Student: What surface does this nanobody cover on its target, a DUF4879 domain-containing protein from Clostridia?

Target: MTVGSVSFAAPAAPLTDVMVYAVGSEQYGQYEYLDYDQIRTVEDHGGDPFYIVTADYGYSRQSSRIAKLNGIKLDYIGTEDIDTNGDSIVDVFLHYWDASGQTGGEFTYQATSENAPWNTYSDSIIIR

Starting nanobody: QVQLQESGGGLVQAGGSLKLSCTASGLTFSRSLAGWFRQIARKKREFVASILSGDAYINYLDSVKGRFIISRDDAKNTLYLQMNSLKPEDTAVYYCAARELLGPDSTSTGYAYWGQGTQVTVSS

A model of the two together, with the target as the first chain:
């Protein structure tokens, strides 16, 4: 085997921001999609199921992803990968967090970039 | 059933402007990944611009950055591409594309729905 090329795959894009993207629950019956600067949901949420979706713009370290509702850590359910420019490289990640059986409150999320410069980003919302 | 329909293409002199529109039924752009692609004659379809719901993430092909502006009108459920300072090299069929998020198509990473295209011809 010969590796004579100096080409390297581009490193995964660093995390540049996070956002509370959407909230869905039995009480509302569907997802409420949030605006970037929104600080409170318009709709009331709660029940079972009750899911909160966060967006990572770029790559975050898995162990750094912390979602809390009313100060209590939520379980991770899964991730929807998004390739926004059609180049087969995922650049946005929607993470699902399980709040089932709870009612609204203060939700917070933070994550730290997998790659340099290793910044931590956070976002929060008041869920009615 | 999702349907995307482009409009606004045509013939324009180099240096001119055009604004493309894409209307959708069965899909809501404000809850979607939406974008524009183009196919230049005898080439593969190429990415032009994308907008993710919430206005938090917009990307452009490098050669159009600063000249093209993607935008969305949520009240009209319409996606736009404002094309300024057009060059003959921008001559192509332009396609609107979209994918729903948090829904039935959420298992795909890329665009699921495509319009039929609108021709843009830039004369020198």
């Amino acid at each position: 085997m010969t590796v004579g090329s100096v080409s390297f795959a581009a490193p995964a894009a660093p995390l540049t921001d996070v956002m509370v993207y959407a909230v869905g629950s039995e009480q509302y019956g569907q997802y409420e999609y949030l605006d970037y600067d929104q600080i409170r949901t318009v709709e009331d949420h709660g029940g079972d199921p009750f899911y909160i979706v966060t967006a990572d713009y770029g790559y975050s370290r898995q162990s750094s992803r912390i979602a809390k509702l009313n100060g209590i850590k939520l379980d991770y359910i899964g991730t929807e990968d998004i390739d926004t420019n059609g180049d087969s490289i995922v650049d946005v990640f929607l993470h699902y967090w399980d709040a089932s059986g709870q009612t609204g409150g203060e939700f917070t999320y933070q994550a730290t970039s997998e790659n340099a410069p290793w910044n931590t980003y956070s976002d929060s919302i008041i869920i009615r | 059933q999702v349907q995307l329909q482009e409009s606004g293409g045509g013939l324009v002199q180099a240096g001119g402007s055009l604004k493309l529109s894409c209307t959708a039924s069965g899909l809501t752009f404000s809850r979607s990944l939406a974008g524009w692609f183009r196919q230049i004659a005898r080439k593969k379809r190429e990415f032009v611009a994308s907008i993710l719901s919430g206005d938090a993430y917009i990307n452009y092909l490098d050669s159009v950055k600063g000249r093209f502006i993607i935008s969305r009108d949520d009240a009209k459920n319409t996606l736009y591409l404002q094309m300024n300072s057009l060059k003959p090299e921008d001559t192509a069929v332009y396609y609107c594309a979209a994918r729903e998020l948090l829904g039935p198509d959420s298992t795909s990473t890329g665009y699921a729905y495509w319009g039929q295209g609108t021709q843009v011809t830039v004369s020198s």

Tutor: It covers strands bearing aromatic, aliphatic and acidic side chains, plus neighbouring loops. Numbering is sequential along each chain, not an antibody scheme. All structures and binding changes here are computed, not measured. Each round is compared with the parent sequence, the best design so far.

Student: What happens with Leu101 to Ile, in the binder's CDR3?

Tutor: It is predicted to bind better and becomes the parent sequence. Leucine packs against target Tyr21 and Ile82, with a backbone hydrogen bond to Tyr33; isoleucine meets target Leu94 instead. Binder Phe37, Leu52 and Ala56 also gain contacts, so the earlier branch in the side chain may help the whole interface settle.

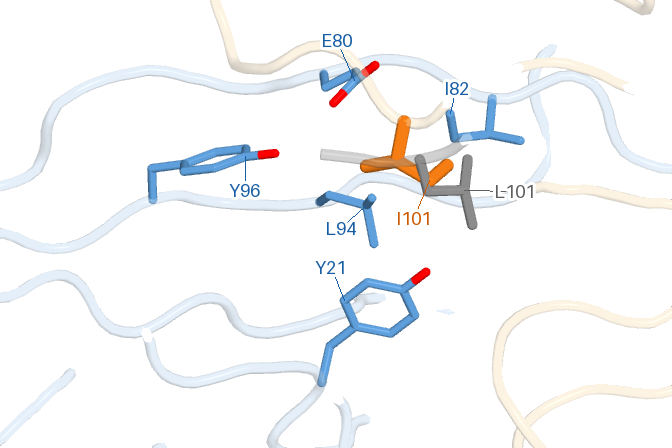
Leu101 to Ile near target Tyr21, Ile82 and Leu94, with the old side chain gray, the new one orange and target residues blue. In every panel, a dashed line is a polar contact in that particular model; the discussion ignores those that don't recur across predictions.

Student: And Leu102 to Tyr with Pro104 to Leu, also in CDR3?

Tutor: Computed binding goes down sharply. Position 102 keeps its backbone hydrogen bond to target Glu80, while Leu104 adds target Ile77 to proline's contacts with Gly78, Thr79 and Tyr96. These contacts don't explain the drop.

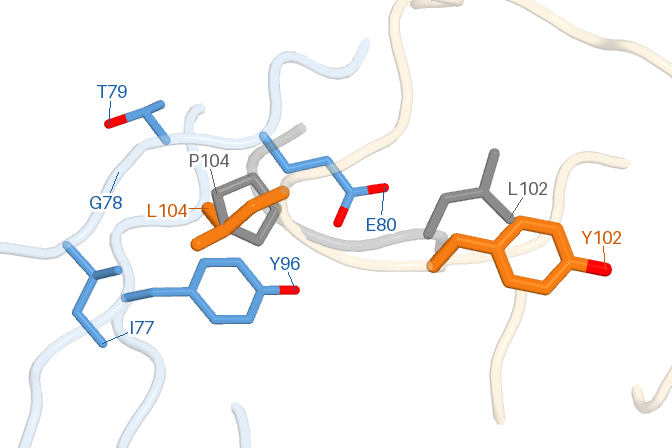
Leu102 to Tyr and Pro104 to Leu beside target Ile77, Glu80 and Tyr96.

Student: What if Pro104 to Leu comes with its neighbour, Gly103 to Met?

Tutor: Predicted binding is about the same, so the parent sequence stays. Met103 keeps glycine's backbone bond to target Glu80, and Leu104 covers the same residues as proline. This suggests that tyrosine was the main problem last round, though it is never tried alone.

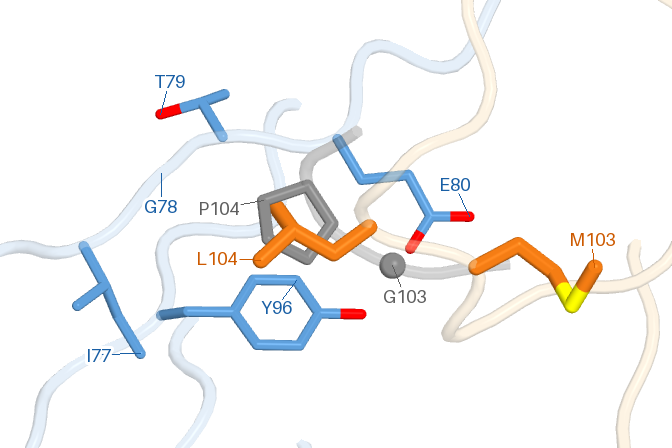
Gly103 to Met and Pro104 to Leu near target Thr79, Glu80 and Tyr96.

Student: Or Pro104 to Leu with Gly54 to Asn, in CDR2?

Tutor: The model sees no real change, and neither swap is kept. Gly54 only grazes target Asp35, whereas Asn54 rests against Met19. Leu104 keeps proline's partners, and binder Gly103 gains a backbone bond to target Tyr96.

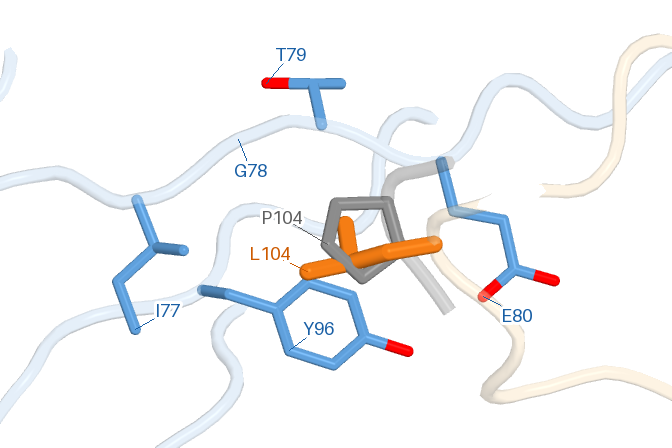
Pro104 to Leu beside target Gly78, Thr79 and Tyr96.

Student: How about binder Tyr57 to Gly in CDR2, with Tyr111 to Asn in CDR3?

Tutor: That design is far less likely to bind, by the model. Binder Tyr57 lies against the target's own Tyr57, Thr84 and Val92, and glycine gives up nearly all of this. Tyr111 packs against target Thr84 and hydrogen-bonds to its backbone, while asparagine makes no lasting contact. Either loss could matter.

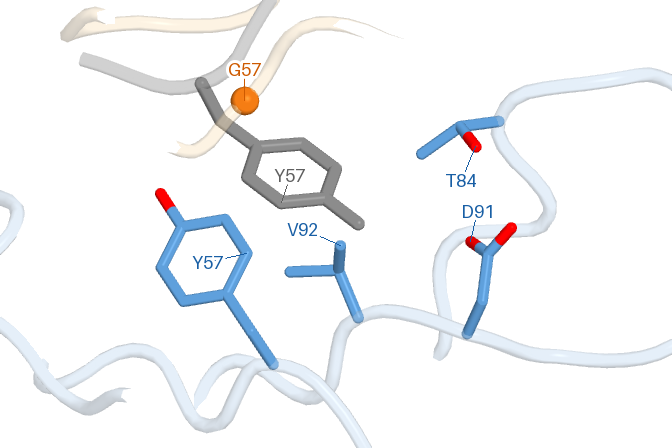
Binder Tyr57 to Gly near target Tyr57, Thr84 and Val92.

Student: What does Tyr111 to Asn do alone?

Tutor: It is predicted to bind much worse. The hold on target Thr84 goes again, along with framework Phe37's contacts to target Asn85 and Gly86 and the bond from binder Leu102 to target Glu80. Asparagine can hydrogen-bond, but probably lacks the reach and flat surface needed to support this target loop.

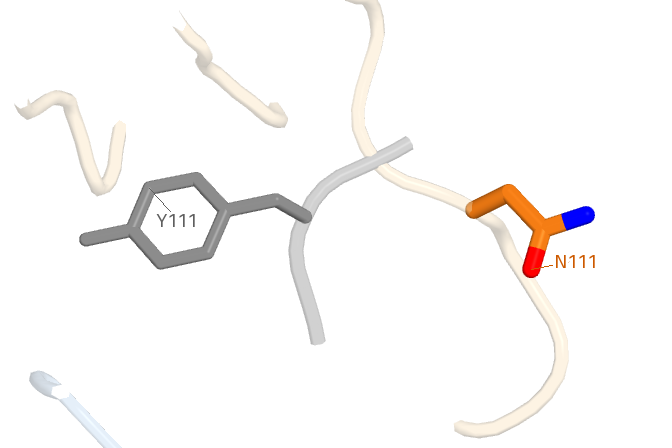
Tyr111 to Asn, with the old binder laid onto the new pose and no target residue close enough to draw.

Student: What about Arg31 to Ser in CDR1, with Ser53 to Phe in CDR2?

Tutor: Computed binding goes down. Position 31 still touches target Tyr33 and position 53 still touches Tyr21, but binder Leu52 loses its contact with that Tyr21. The new ring may crowd its neighbour, although the swaps aren't separated.

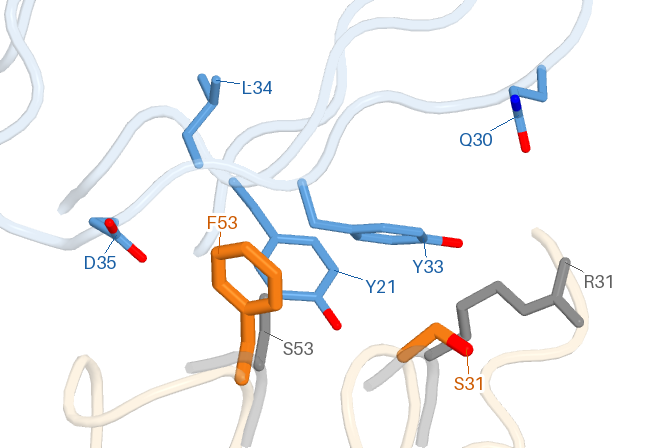
Arg31 to Ser and Ser53 to Phe near target Tyr21 and Tyr33.

Student: And Ser53 to Met with Asp55 to Tyr, both in CDR2?

Tutor: The pair is predicted to bind worse. Methionine meets target Tyr21, as serine does. Tyr55 removes a negative charge near target Asp35 but finds no stable partner. Both larger residues at 53 appear in poorer designs, hinting that a small one fits best.

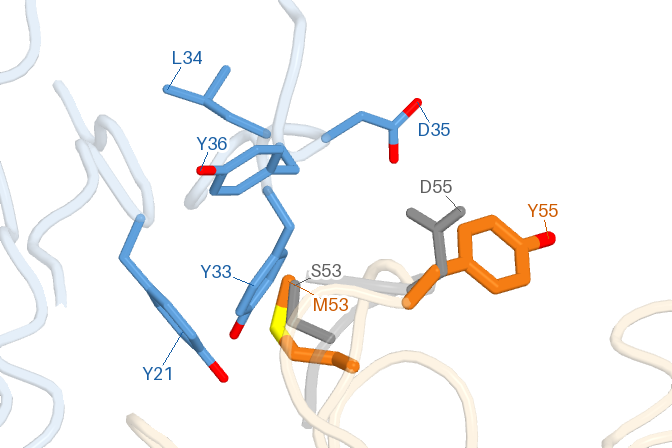
Ser53 to Met and Asp55 to Tyr near target Tyr21 and Asp35.

Student: What comes of binder Tyr57 to Asn with Ile101 to Phe?

Tutor: Binding is less likely, by the model. Phe101 spreads beyond target Leu94 to Tyr21, Tyr33 and Ile82. Asn57, however, keeps target Tyr57 while losing Thr84 and Val92, and binder Asn59 loses its hydrogen bond to that threonine. Extra packing at 101 may not repay those losses, or may itself fit poorly.

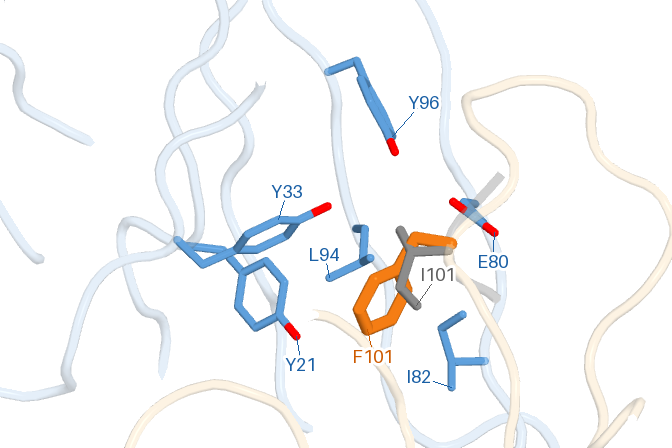
Ile101 to Phe among target Tyr21, Tyr33, Ile82 and Leu94.

Student: And Gly54 to Asn with binder Tyr57 to Trp?

Tutor: Computed binding goes up, and both swaps enter the parent sequence. Tryptophan leaves target Thr84 but keeps Tyr57 and Val92, extends over Asp17, Val18, Met19, Tyr36, Ala55 and Asp56, and hydrogen-bonds to Asp17. Its broad ring and NH donor plausibly suit this mixed nonpolar and acidic patch. Asn54 now hydrogen-bonds to target Asp35, so the credit may be shared. Binder Asn59 switches its bond from target Thr84 to Tyr57.

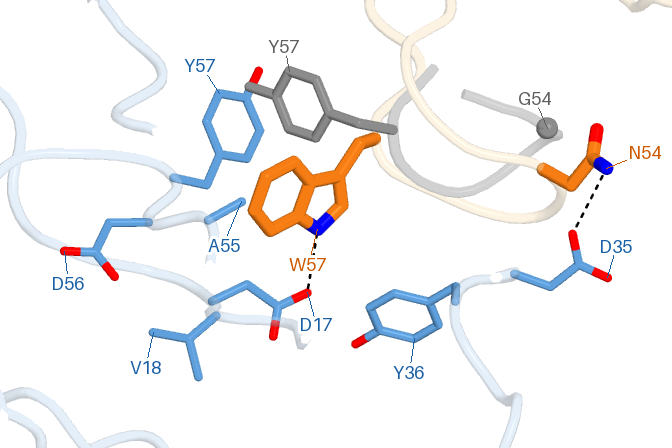
Gly54 to Asn and binder Tyr57 to Trp near target Asp17, Asp35, Tyr36 and Tyr57.

Student: What about Ser50 to Leu with Ala56 to Gly, in CDR2?

Tutor: The design is predicted to bind far worse. In the parent sequence, Ser50 hydrogen-bonds to the backbone of target Thr84, and Ala56 touches target Tyr36. Leucine's side chain cannot make that bond, but the new complex is too uncertain to read contacts from.

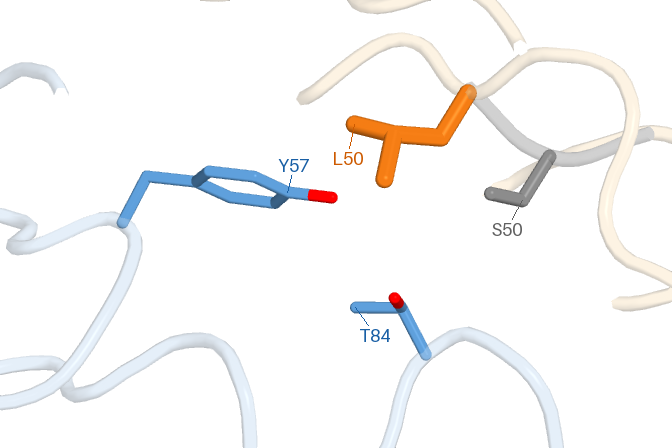
Ser50 to Leu, shown with target Tyr57 and Thr84.

Student: And Leu52 to Phe with Asn59 to Ile, along the same loop?

Tutor: Computed binding falls steeply. Phe52 adds target Ile82 and Leu94 to leucine's Tyr21 and Val92. Ile59 loses the hydrogen bond to target Tyr57 and merely brushes Thr84. The missing bond or the bulkier ring could be responsible.

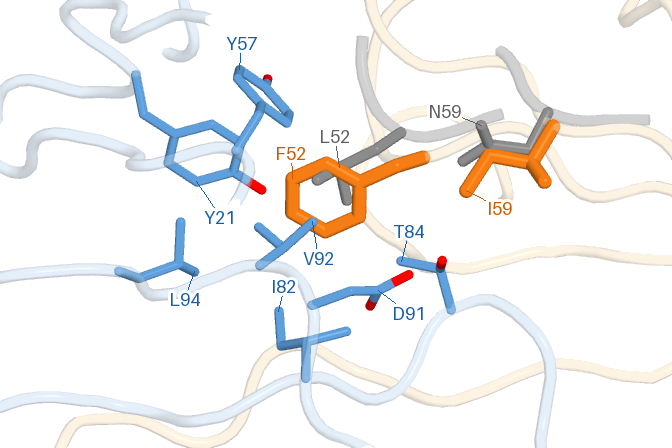
Leu52 to Phe and Asn59 to Ile near target Tyr21, Tyr57, Thr84 and Val92.

Student: How does Gly103 to Met fare alone?

Tutor: Predicted binding holds about level, and glycine stays. The bond to target Glu80 survives while nearby packing reshuffles. That bond uses the backbone, which probably explains the tolerance.

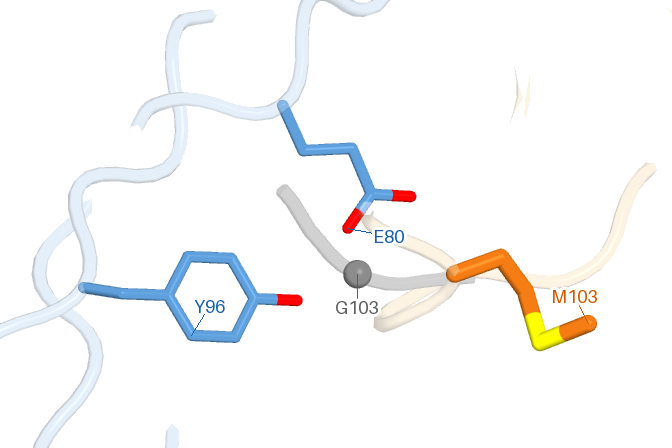
Gly103 to Met beside target Glu80 and Tyr96.

Student: And Pro104 to Leu alone?

Tutor: On this parent sequence, it is predicted to bind worse. Leucine keeps target Gly78 and Tyr96 and adds Thr79, but binder Ser53 loses target Met19, and binder Arg99 loses target Ile82. Proline's rigidity may help here, though leucine was tolerated in some earlier pairings.

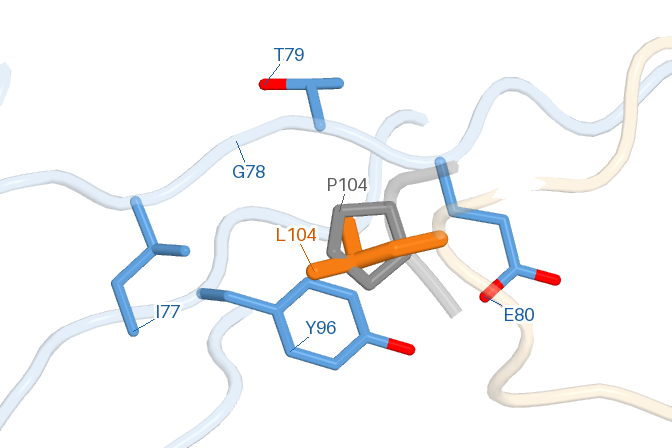
Pro104 to Leu near target Gly78, Thr79 and Tyr96.

Student: What happens with Arg31 to Tyr and Leu52 to Arg?

Tutor: The model makes binding less likely. Tyr31 still meets target Tyr33. Arg52 keeps target Tyr21 and hydrogen-bonds to the Leu34 backbone, but gives up Val92, while binder Phe37 loses target Asn85 and Gly86. A charged group may suit leucine's nonpolar site poorly, though neither swap is isolated.

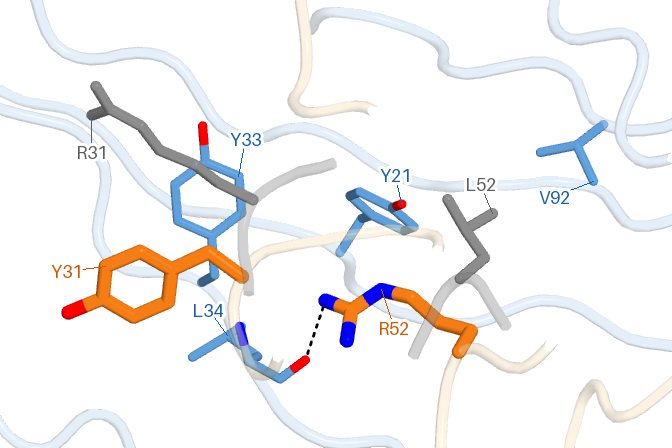
Arg31 to Tyr and Leu52 to Arg near target Tyr21, Tyr33, Leu34 and Val92.

Student: And Asp55 to Asn with Ala56 to Gly?

Tutor: This pair is predicted to bind better, and both are carried forward. Binder Asp55 sits near target Asp37, like charge against like; neutral asparagine hydrogen-bonds to it instead. Gly56 largely lets go of target Tyr36, but its flexibility may help the loop settle, since binder Leu52 and Ser53 gain hydrogen bonds to target Tyr21 and Leu34. Glycine's presence here also points to Leu50 as the likelier cause of the earlier collapse.

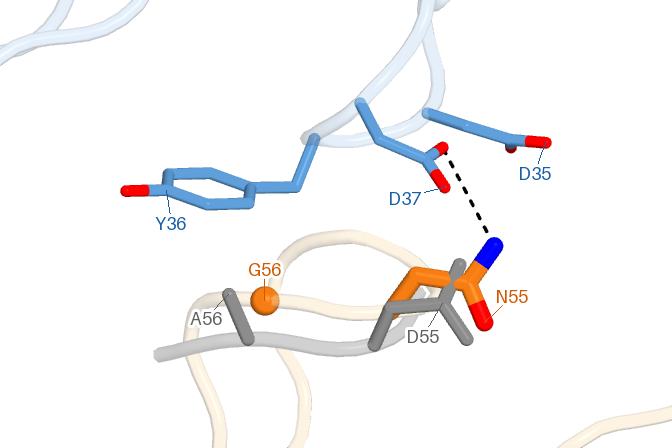
Asp55 to Asn and Ala56 to Gly beside target Asp35, Tyr36 and Asp37.

Student: What about Trp57 to Asn?

Tutor: Computed binding goes down. Of tryptophan's broad patch, asparagine retains only target Tyr57, and the bond to Asp17 disappears. The bonds just gained by binder Leu52 and Ser53 go too, suggesting that the ring helps seat CDR2.

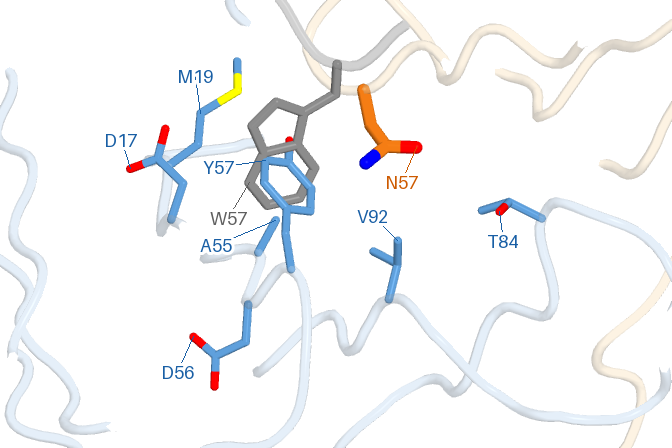
Trp57 to Asn near target Asp17, Met19, Tyr57 and Val92.

Student: Which design is best overall?

Tutor: The one carrying Leu101 to Ile, Gly54 to Asn, Tyr57 to Trp, Asp55 to Asn and Ala56 to Gly. It is predicted to bind far better than the start, with a confidently modelled interface.

Final nanobody: QVQLQESGGGLVQAGGSLKLSCTASGLTFSRSLAGWFRQIARKKREFVASILSNNGWINYLDSVKGRFIISRDDAKNTLYLQMNSLKPEDTAVYYCAAREILGPDSTSTGYAYWGQGTQVTVSS

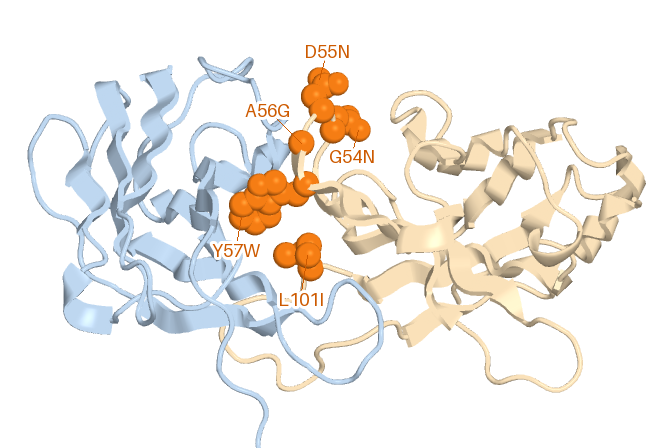
The whole final complex, with the target pale blue, the binder pale orange and side chains that differ from the start as orange spheres.

Student: So what does this target want from a binder?

Tutor: The predictions favor a large aromatic at binder 57, ideally tryptophan reaching target Asp17, and Tyr111 against target Thr84. They favor isoleucine at 101 by target Leu94, and neutral hydrogen-bonding residues at 54 and 55, alongside Gly56, facing target Asp35 and Asp37. Throughout the improvements, binder Arg99 and the CDR3 backbone serve as partners for target Glu80.

They disfavor shrinking 57 or 111 and, depending on context, replacing Pro104. From paired swaps, and so less certainly, they favor keeping small serines at 50 and 53, leucines at 52 and 102, and Asn59, and avoiding negative charge beside the target's acidic loop.